Mutational Analysis of a Nanobody Designed Against a NIPSNAP Domain

The starting design was a nanobody (VHH) modelled against a largely helical surface of a bacterial NIPSNAP domain-containing protein. All structures and outcomes below were computed, and none was tested experimentally.

Target sequence: MPIQMRIYTINRGALDDFAKEWKKTIKPLREKLGFTIPAAWTLPSTNQFVWLIQYDGPKSWEDLDRAYFSHPDRLAMSPNPARHIARMEEYFMDPVT

Starting nanobody: EVQLVESGGRLVRTGGSLRLSCAASGFTFSKYLMGWFRQAPGKEREVVAAILPGDDETTHASFVKGRFTISRDNAKNTVYLQMNSLKPEDTAVYYCAAEGYNEDKGGYYLEYWGQGTQVTVSS

Co-folded model of the target and the binder:
Amino acid sequence: MPIQMRIYTINRGALDDFAKEWKKTIKPLREKLGFTIPAAWTLPSTNQFVWLIQYDGPKSWEDLDRAYFSHPDRLAMSPNPARHIARMEEYFMDPVT
Amino acid sequence: EVQLVESGGRLVRTGGSLRLSCAASGFTFSKYLMGWFRQAPGKEREVVAAILPGDDETTHASFVKGRFTISRDNAKNTVYLQMNSLKPEDTAVYYCAAEGYNEDKGGYYLEYWGQGTQVTVSS
């Protein structure tokens, strides 16, 4: 099953705040929906946040990701941690075996 | 151009009922999440209810506990909030919001908001 790497470029001065809010809100909700989150990192030199996300269940990735964005707990995030994100890149990755 | 116009807010007594309407234009109404939010003075804006695209699955905040019902009429491009058993704590400006995709942040966000309609519940 594929692992997706997500790379956020964070607004200047907000990296630590984003990491705290991500851990408190985004991570638990993604896990509740059935995602696995193997790891996450801050990259202070470039002001970026990088994390890995995986899903092994029967639903499509698109459907489950859509369900995250429309989830009532996500809609209730106030303030929304995503306000700190300037840009996102994502890559599906195959393991080296 | 996406536009959302709320209506129906007024003064009502505790225990009363009220229906809010949100007329939407400028997009394919049935394909987007729509929601009702509220903001009381000195408080943060909070979600009240949302209705999902496609199968019209709904969600409601726990504080409404069956008192409010979101619905939509795709033929009229209108979303509704039926509010029953109103309490003074429900006093707020109520906003209609619609989802859009944000390519920069990678995801679905409530990009479109109406101007709001005031609901006041007297003791």

Residues are numbered sequentially along each chain, not by an antibody scheme. Binder L33 (CDR1) and L52 (CDR2) rested on target S70, and T59 (CDR2) on P72. In the framework, V47 covered target L75 and A76, while E44 hydrogen-bonded to S78. From CDR3, E99 formed a salt bridge with target R66, D104 made a backbone hydrogen bond with M88, and K105 engaged A82 and I85. Binder Y108 and Y109 both lay against target F69. Each mutant was compared with the best design up to that point, termed the parent sequence.

1. The CDR3 mutations Y101->W and Y109->F were predicted to weaken binding severely. Y101 had made no stable contact, whereas Y109 had rested on target F69, R74 and A82. The mutant could not be placed reliably, and the effects of the mutations could not be separated.

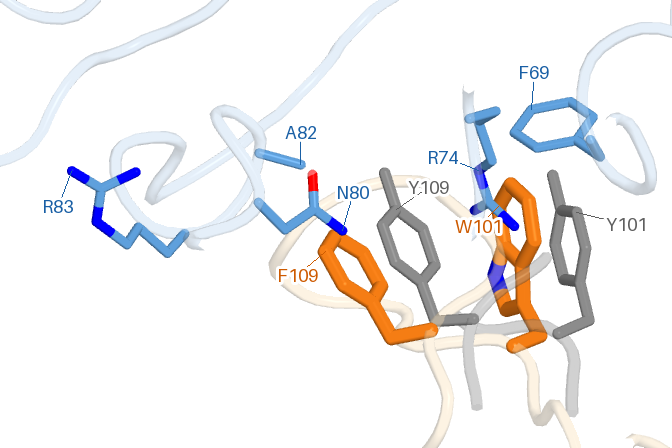
Y101->W and Y109->F near target F69, R74 and A82, with old side chains gray, new ones orange and target residues blue. Each close-up shows one of several predicted models, with close polar atoms joined by dashes; only those that persist from model to model count as bonds in the text.

2. With Y101->W and K105->R, predicted binding was greatly reduced. K105 had hydrogen-bonded to the backbone of target A82 and leaned on I85. Arginine preserved the charge, but no dependable model emerged to explain the loss.

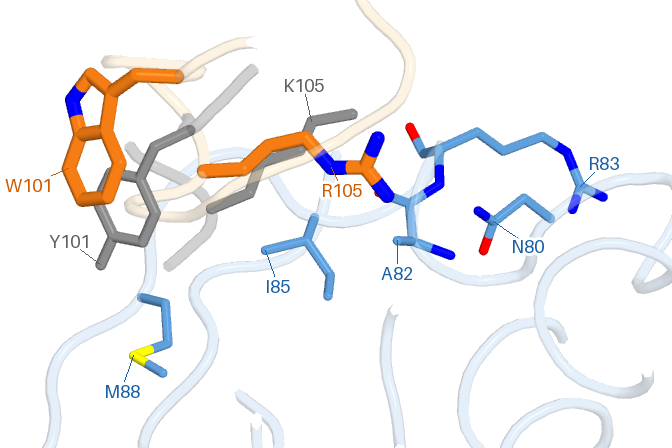
Overlay of Y101->W and K105->R near target A82, I85 and M88.

3. Pairing E99->W with Y101->W far outperformed the start in silico and gave the new parent sequence. The binder shifted, trading the E99 salt bridge for W99 against target L75 and W101 against target F69. Binder E57 now paired with target R66, and binder L33 and V47 reached L75 and P72, respectively, although hydrogen bonds to target S78, M88 and A82 were lost. Burial of hydrophobic surface under the indole rings probably outweighed those losses.

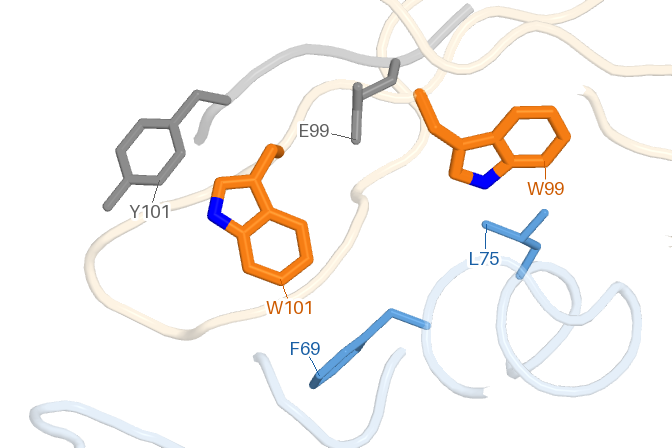
Overlay of E99->W and Y101->W with target F69 and L75.

4. The combination of W99->E, K105->Y and Y109->F underperformed badly in silico. In the parent sequence, these positions had contacted target L75, the I85 backbone, and N80 and A82, respectively. No reliable pose remained. As in mutants 1 and 2, W101 was accompanied by E99, suggesting that this pairing was unfavorable.

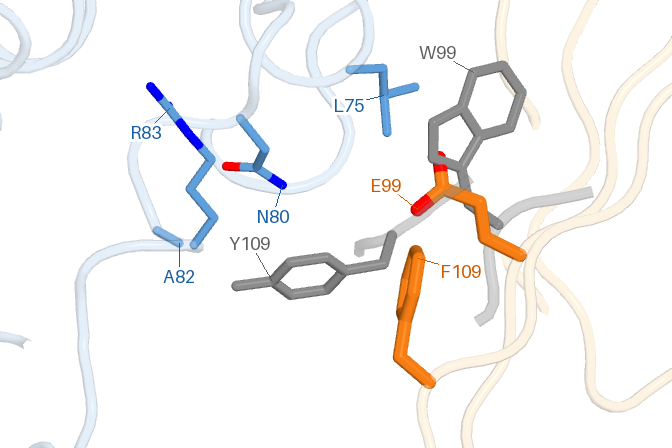
Overlay of W99->E and Y109->F with target L75, N80 and A82.

5. After G106->N, G107->N and Y109->R in CDR3, predicted binding was essentially unchanged, and the parent sequence was kept. The glycines had only grazed the target; N106 now met target M88, and N107 met F69 and hydrogen-bonded to N80. R109 gave up the tyrosine's contacts with target N80 and A82, possibly cancelling those gains.

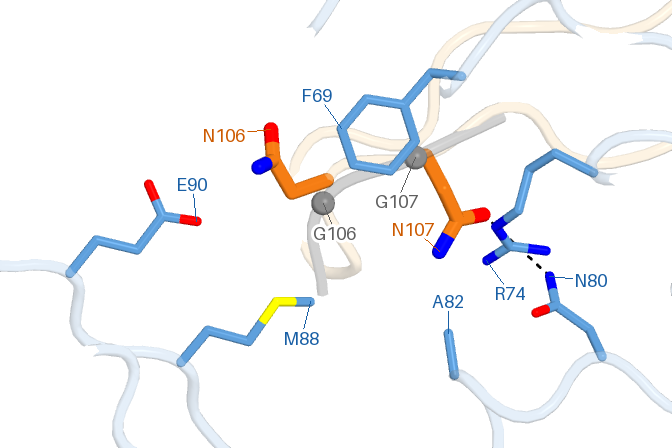
G106->N and G107->N with target F69, N80 and M88.

6. K105->R alone made little difference to predicted binding and was not retained. Arginine kept the hydrogen bond to the backbone of target I85 and also lay against that residue, so either long, basic side chain appeared adequate.

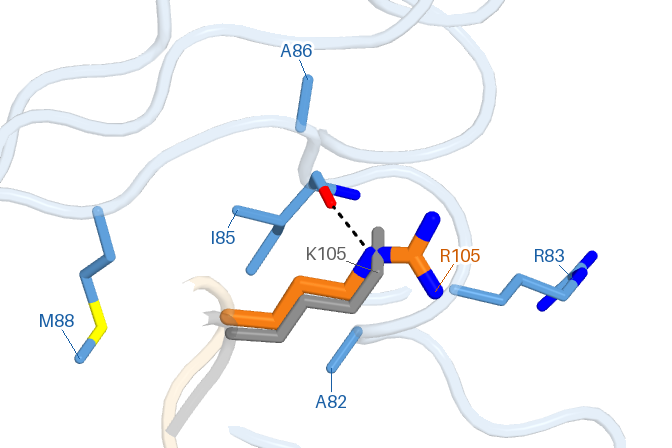
K105->R with target A82, R83 and I85.

7. Y108->V with Y109->F sharply reduced predicted binding. Y108 had spanned target F69 and L75, and Y109 had covered target N80 and A82. A short valine probably could not replace the ring at 108, although the uncertain pose and the paired mutations left this unresolved.

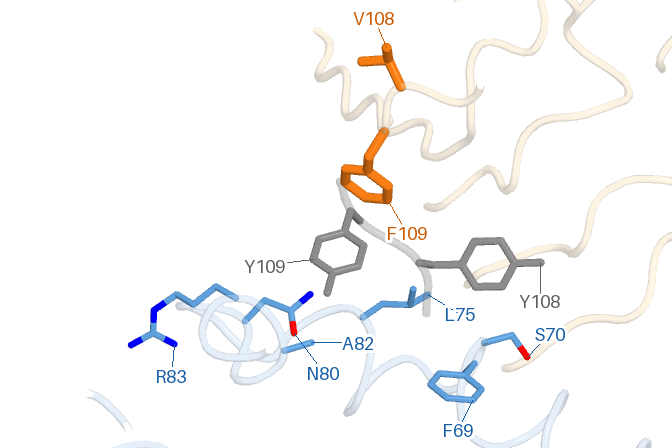
Overlay of Y108->V and Y109->F with target F69, L75, N80 and A82.

8. A mutant carrying W99->M, G106->K and Y109->S fell far below the parent sequence in silico. It removed the rings covering target L75, N80 and A82, and put a long, charged chain beside hydrophobic F69 and M88. Any of these changes could have contributed, as no trustworthy complex was obtained.

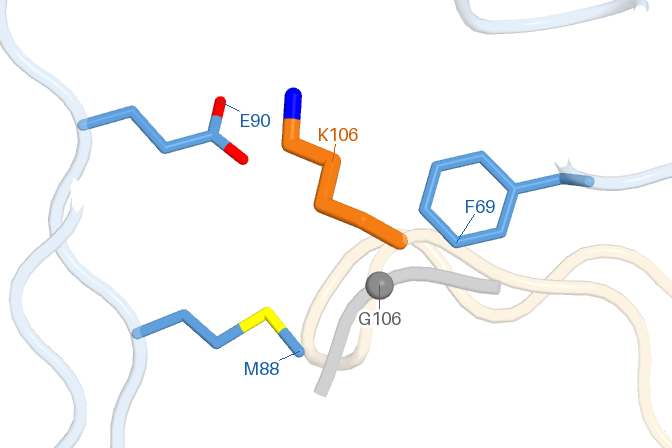
G106->K with target F69, M88 and E90.

9. Y108->Q was predicted to weaken binding greatly. Whereas tyrosine had covered target F69 and L75, glutamine lay on A86 in a shifted pose. Binder F37, W101 and Y109 gained contacts with target L75, M88 and F69, respectively, but binder V47 left A76 and T59 left S70. The ring at 108 therefore seemed to anchor the binder's orientation.

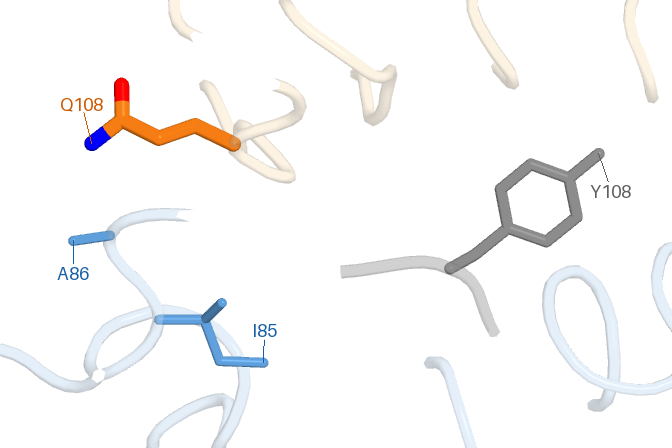
Overlay of Y108->Q with target I85 and A86.

10. L33->I in CDR1 and D55->E in CDR2 together underperformed by a wide margin in silico. Isoleucine kept leucine's contact with target S70 but not L75, and glutamate lost the salt bridge that D55 had made with target R66. Binder T59 and Y108 also lost packing against S70 and L75, respectively, although K105 gained target R83. Side-chain shape and length apparently mattered even where chemistry was conserved.

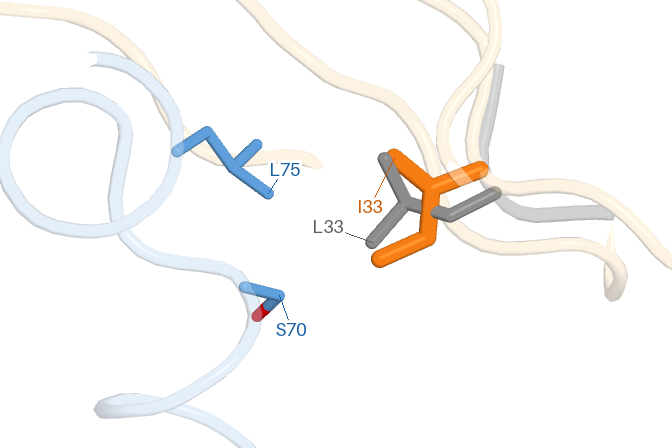
L33->I with target S70 and L75.

11. When E57->V in CDR2 was combined with D104->W and G106->V, predicted binding was reduced. V106 settled on target F69 and M88, and binder Y109 hydrogen-bonded to N80, but W104 found no stable partner. Loss of the E57 salt bridge to target R66, or of binder Y108's contact with L75, may have outweighed the gains.

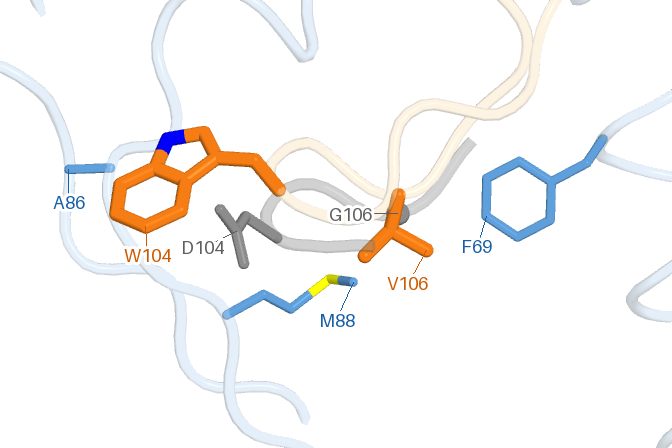
D104->W and G106->V with target F69, A86 and M88.

12. E57->T, together with G100->L and E103->P in CDR3, improved predicted binding, and all three entered the parent sequence. T57 gave up the salt bridge to target R66, which was thus dispensable here. L100 made no lasting contact and P103 only brushed target M88, while binder Y109 gained a hydrogen bond to the R83 backbone. These contacts explained little; replacing glycine and introducing proline may have stiffened the loop.

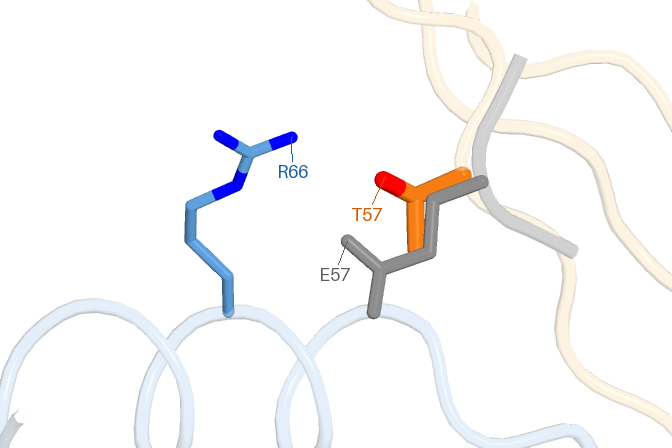
E57->T with target R66.

13. The single mutation W99->F underperformed in silico. Phenylalanine still lay against target L75, so the loss plausibly reflected its smaller surface or its lack of the indole hydrogen-bond donor.

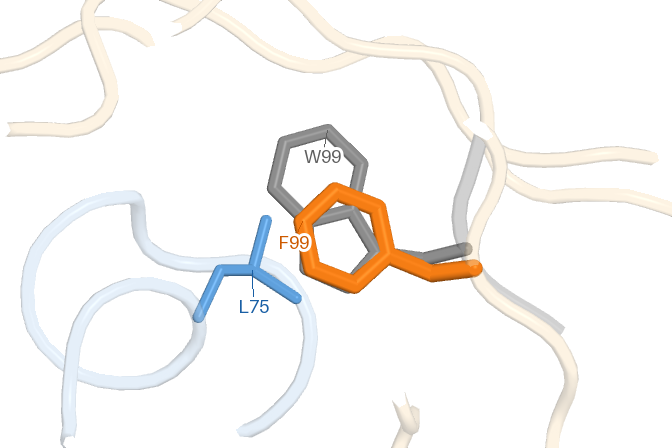
W99->F with target L75.

14. On its own, Y109->F was predicted to strengthen binding greatly and was carried forward. Removing the hydroxyl exchanged a hydrogen bond to target R83 for packing against it, with N80 and A82 still covered. Binder D104 regained its backbone bond to target M88, and K105 settled against I85, suggesting a closer fit of the loop. The earlier losses involving F109 had come with other mutations and different parent sequences.

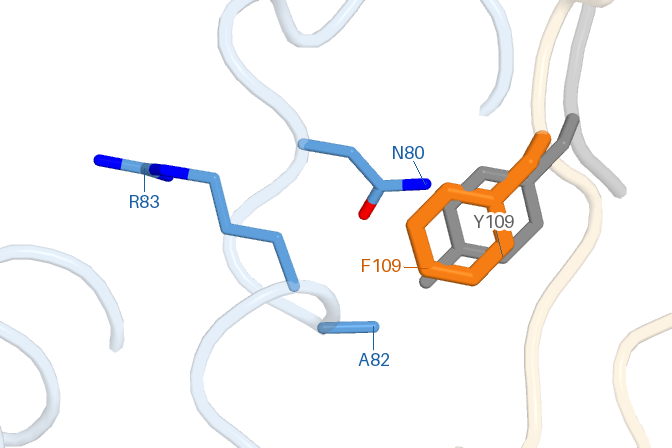
Y109->F with target N80, A82 and R83.

15. P103->R with K105->R performed comparably in silico, so the parent sequence stood. R103 had no stable partner, and R105 preserved lysine's hydrogen bonds to the backbone of target R83 and I85, though not its packing on A82.

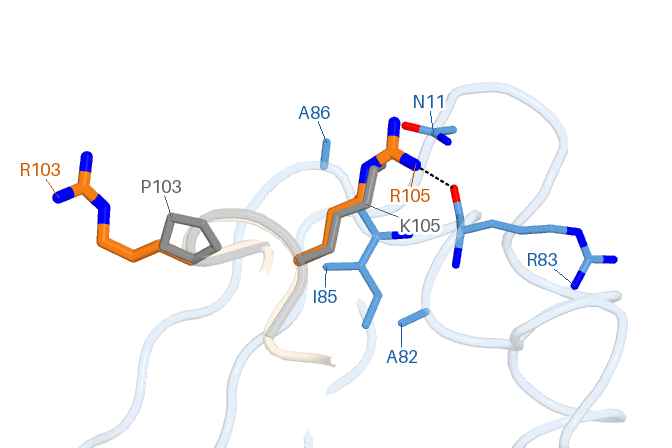
P103->R and K105->R with target A82, R83 and I85.

16. L33->S caused a large drop in predicted binding. Leucine had bridged target S70 and L75, and the serine mutant had no convincing pose, presumably because a small polar side chain could not fill that space.

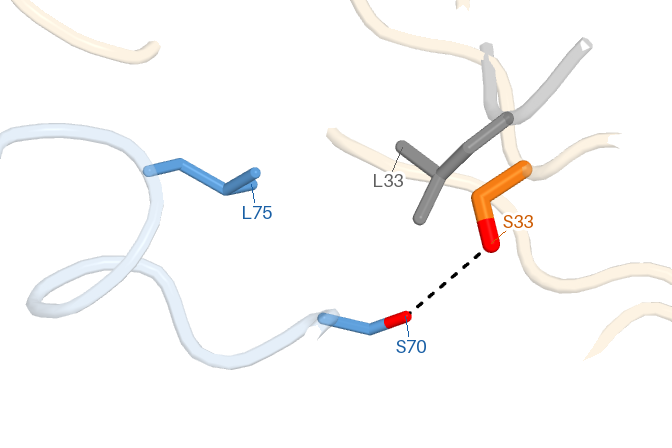
L33->S with target S70 and L75.

The best design was mutant 14, carrying E57->T, E99->W, G100->L, Y101->W, E103->P and Y109->F. It far outperformed the start in silico, with a confidently predicted interface.

Final sequence: EVQLVESGGRLVRTGGSLRLSCAASGFTFSKYLMGWFRQAPGKEREVVAAILPGDDTTTHASFVKGRFTISRDNAKNTVYLQMNSLKPEDTAVYYCAAWLWNPDKGGYFLEYWGQGTQVTVSS

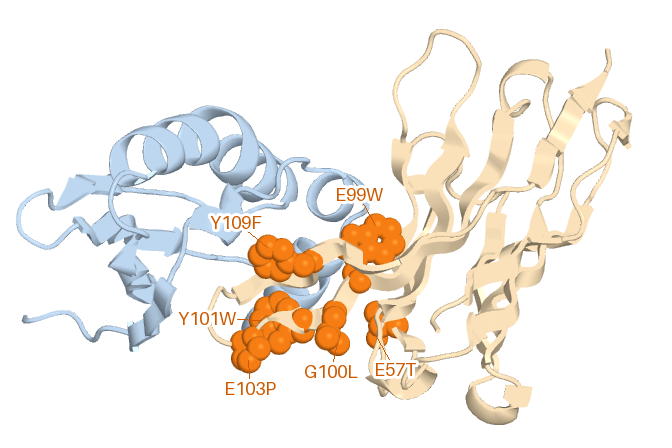
The final complex, with the target pale blue, the binder pale orange and side chains differing from the start as orange spheres.

Overall, the predictions favored large hydrophobic side chains around target F69 and L75: binder W99 on L75, with a hydrogen bond to its backbone, W101 on F69, Y108 across both, and L33 between S70 and L75. In that setting, phenylalanine at 109 suited target N80, A82 and R83 better than tyrosine. Binder V47, L52, T59 and A61 extended the interface along target R66 to A76. Polar support came from binder D55 paired with target R66, the D104 backbone bonded to target M88, and lysine or arginine at 105 reaching the target backbone at R83 and I85. The predictions disfavored serine at 33, phenylalanine at 99 and glutamine at 108. With less certainty about the individual cause, they also disfavored I33 combined with E55, and E99 alongside W101.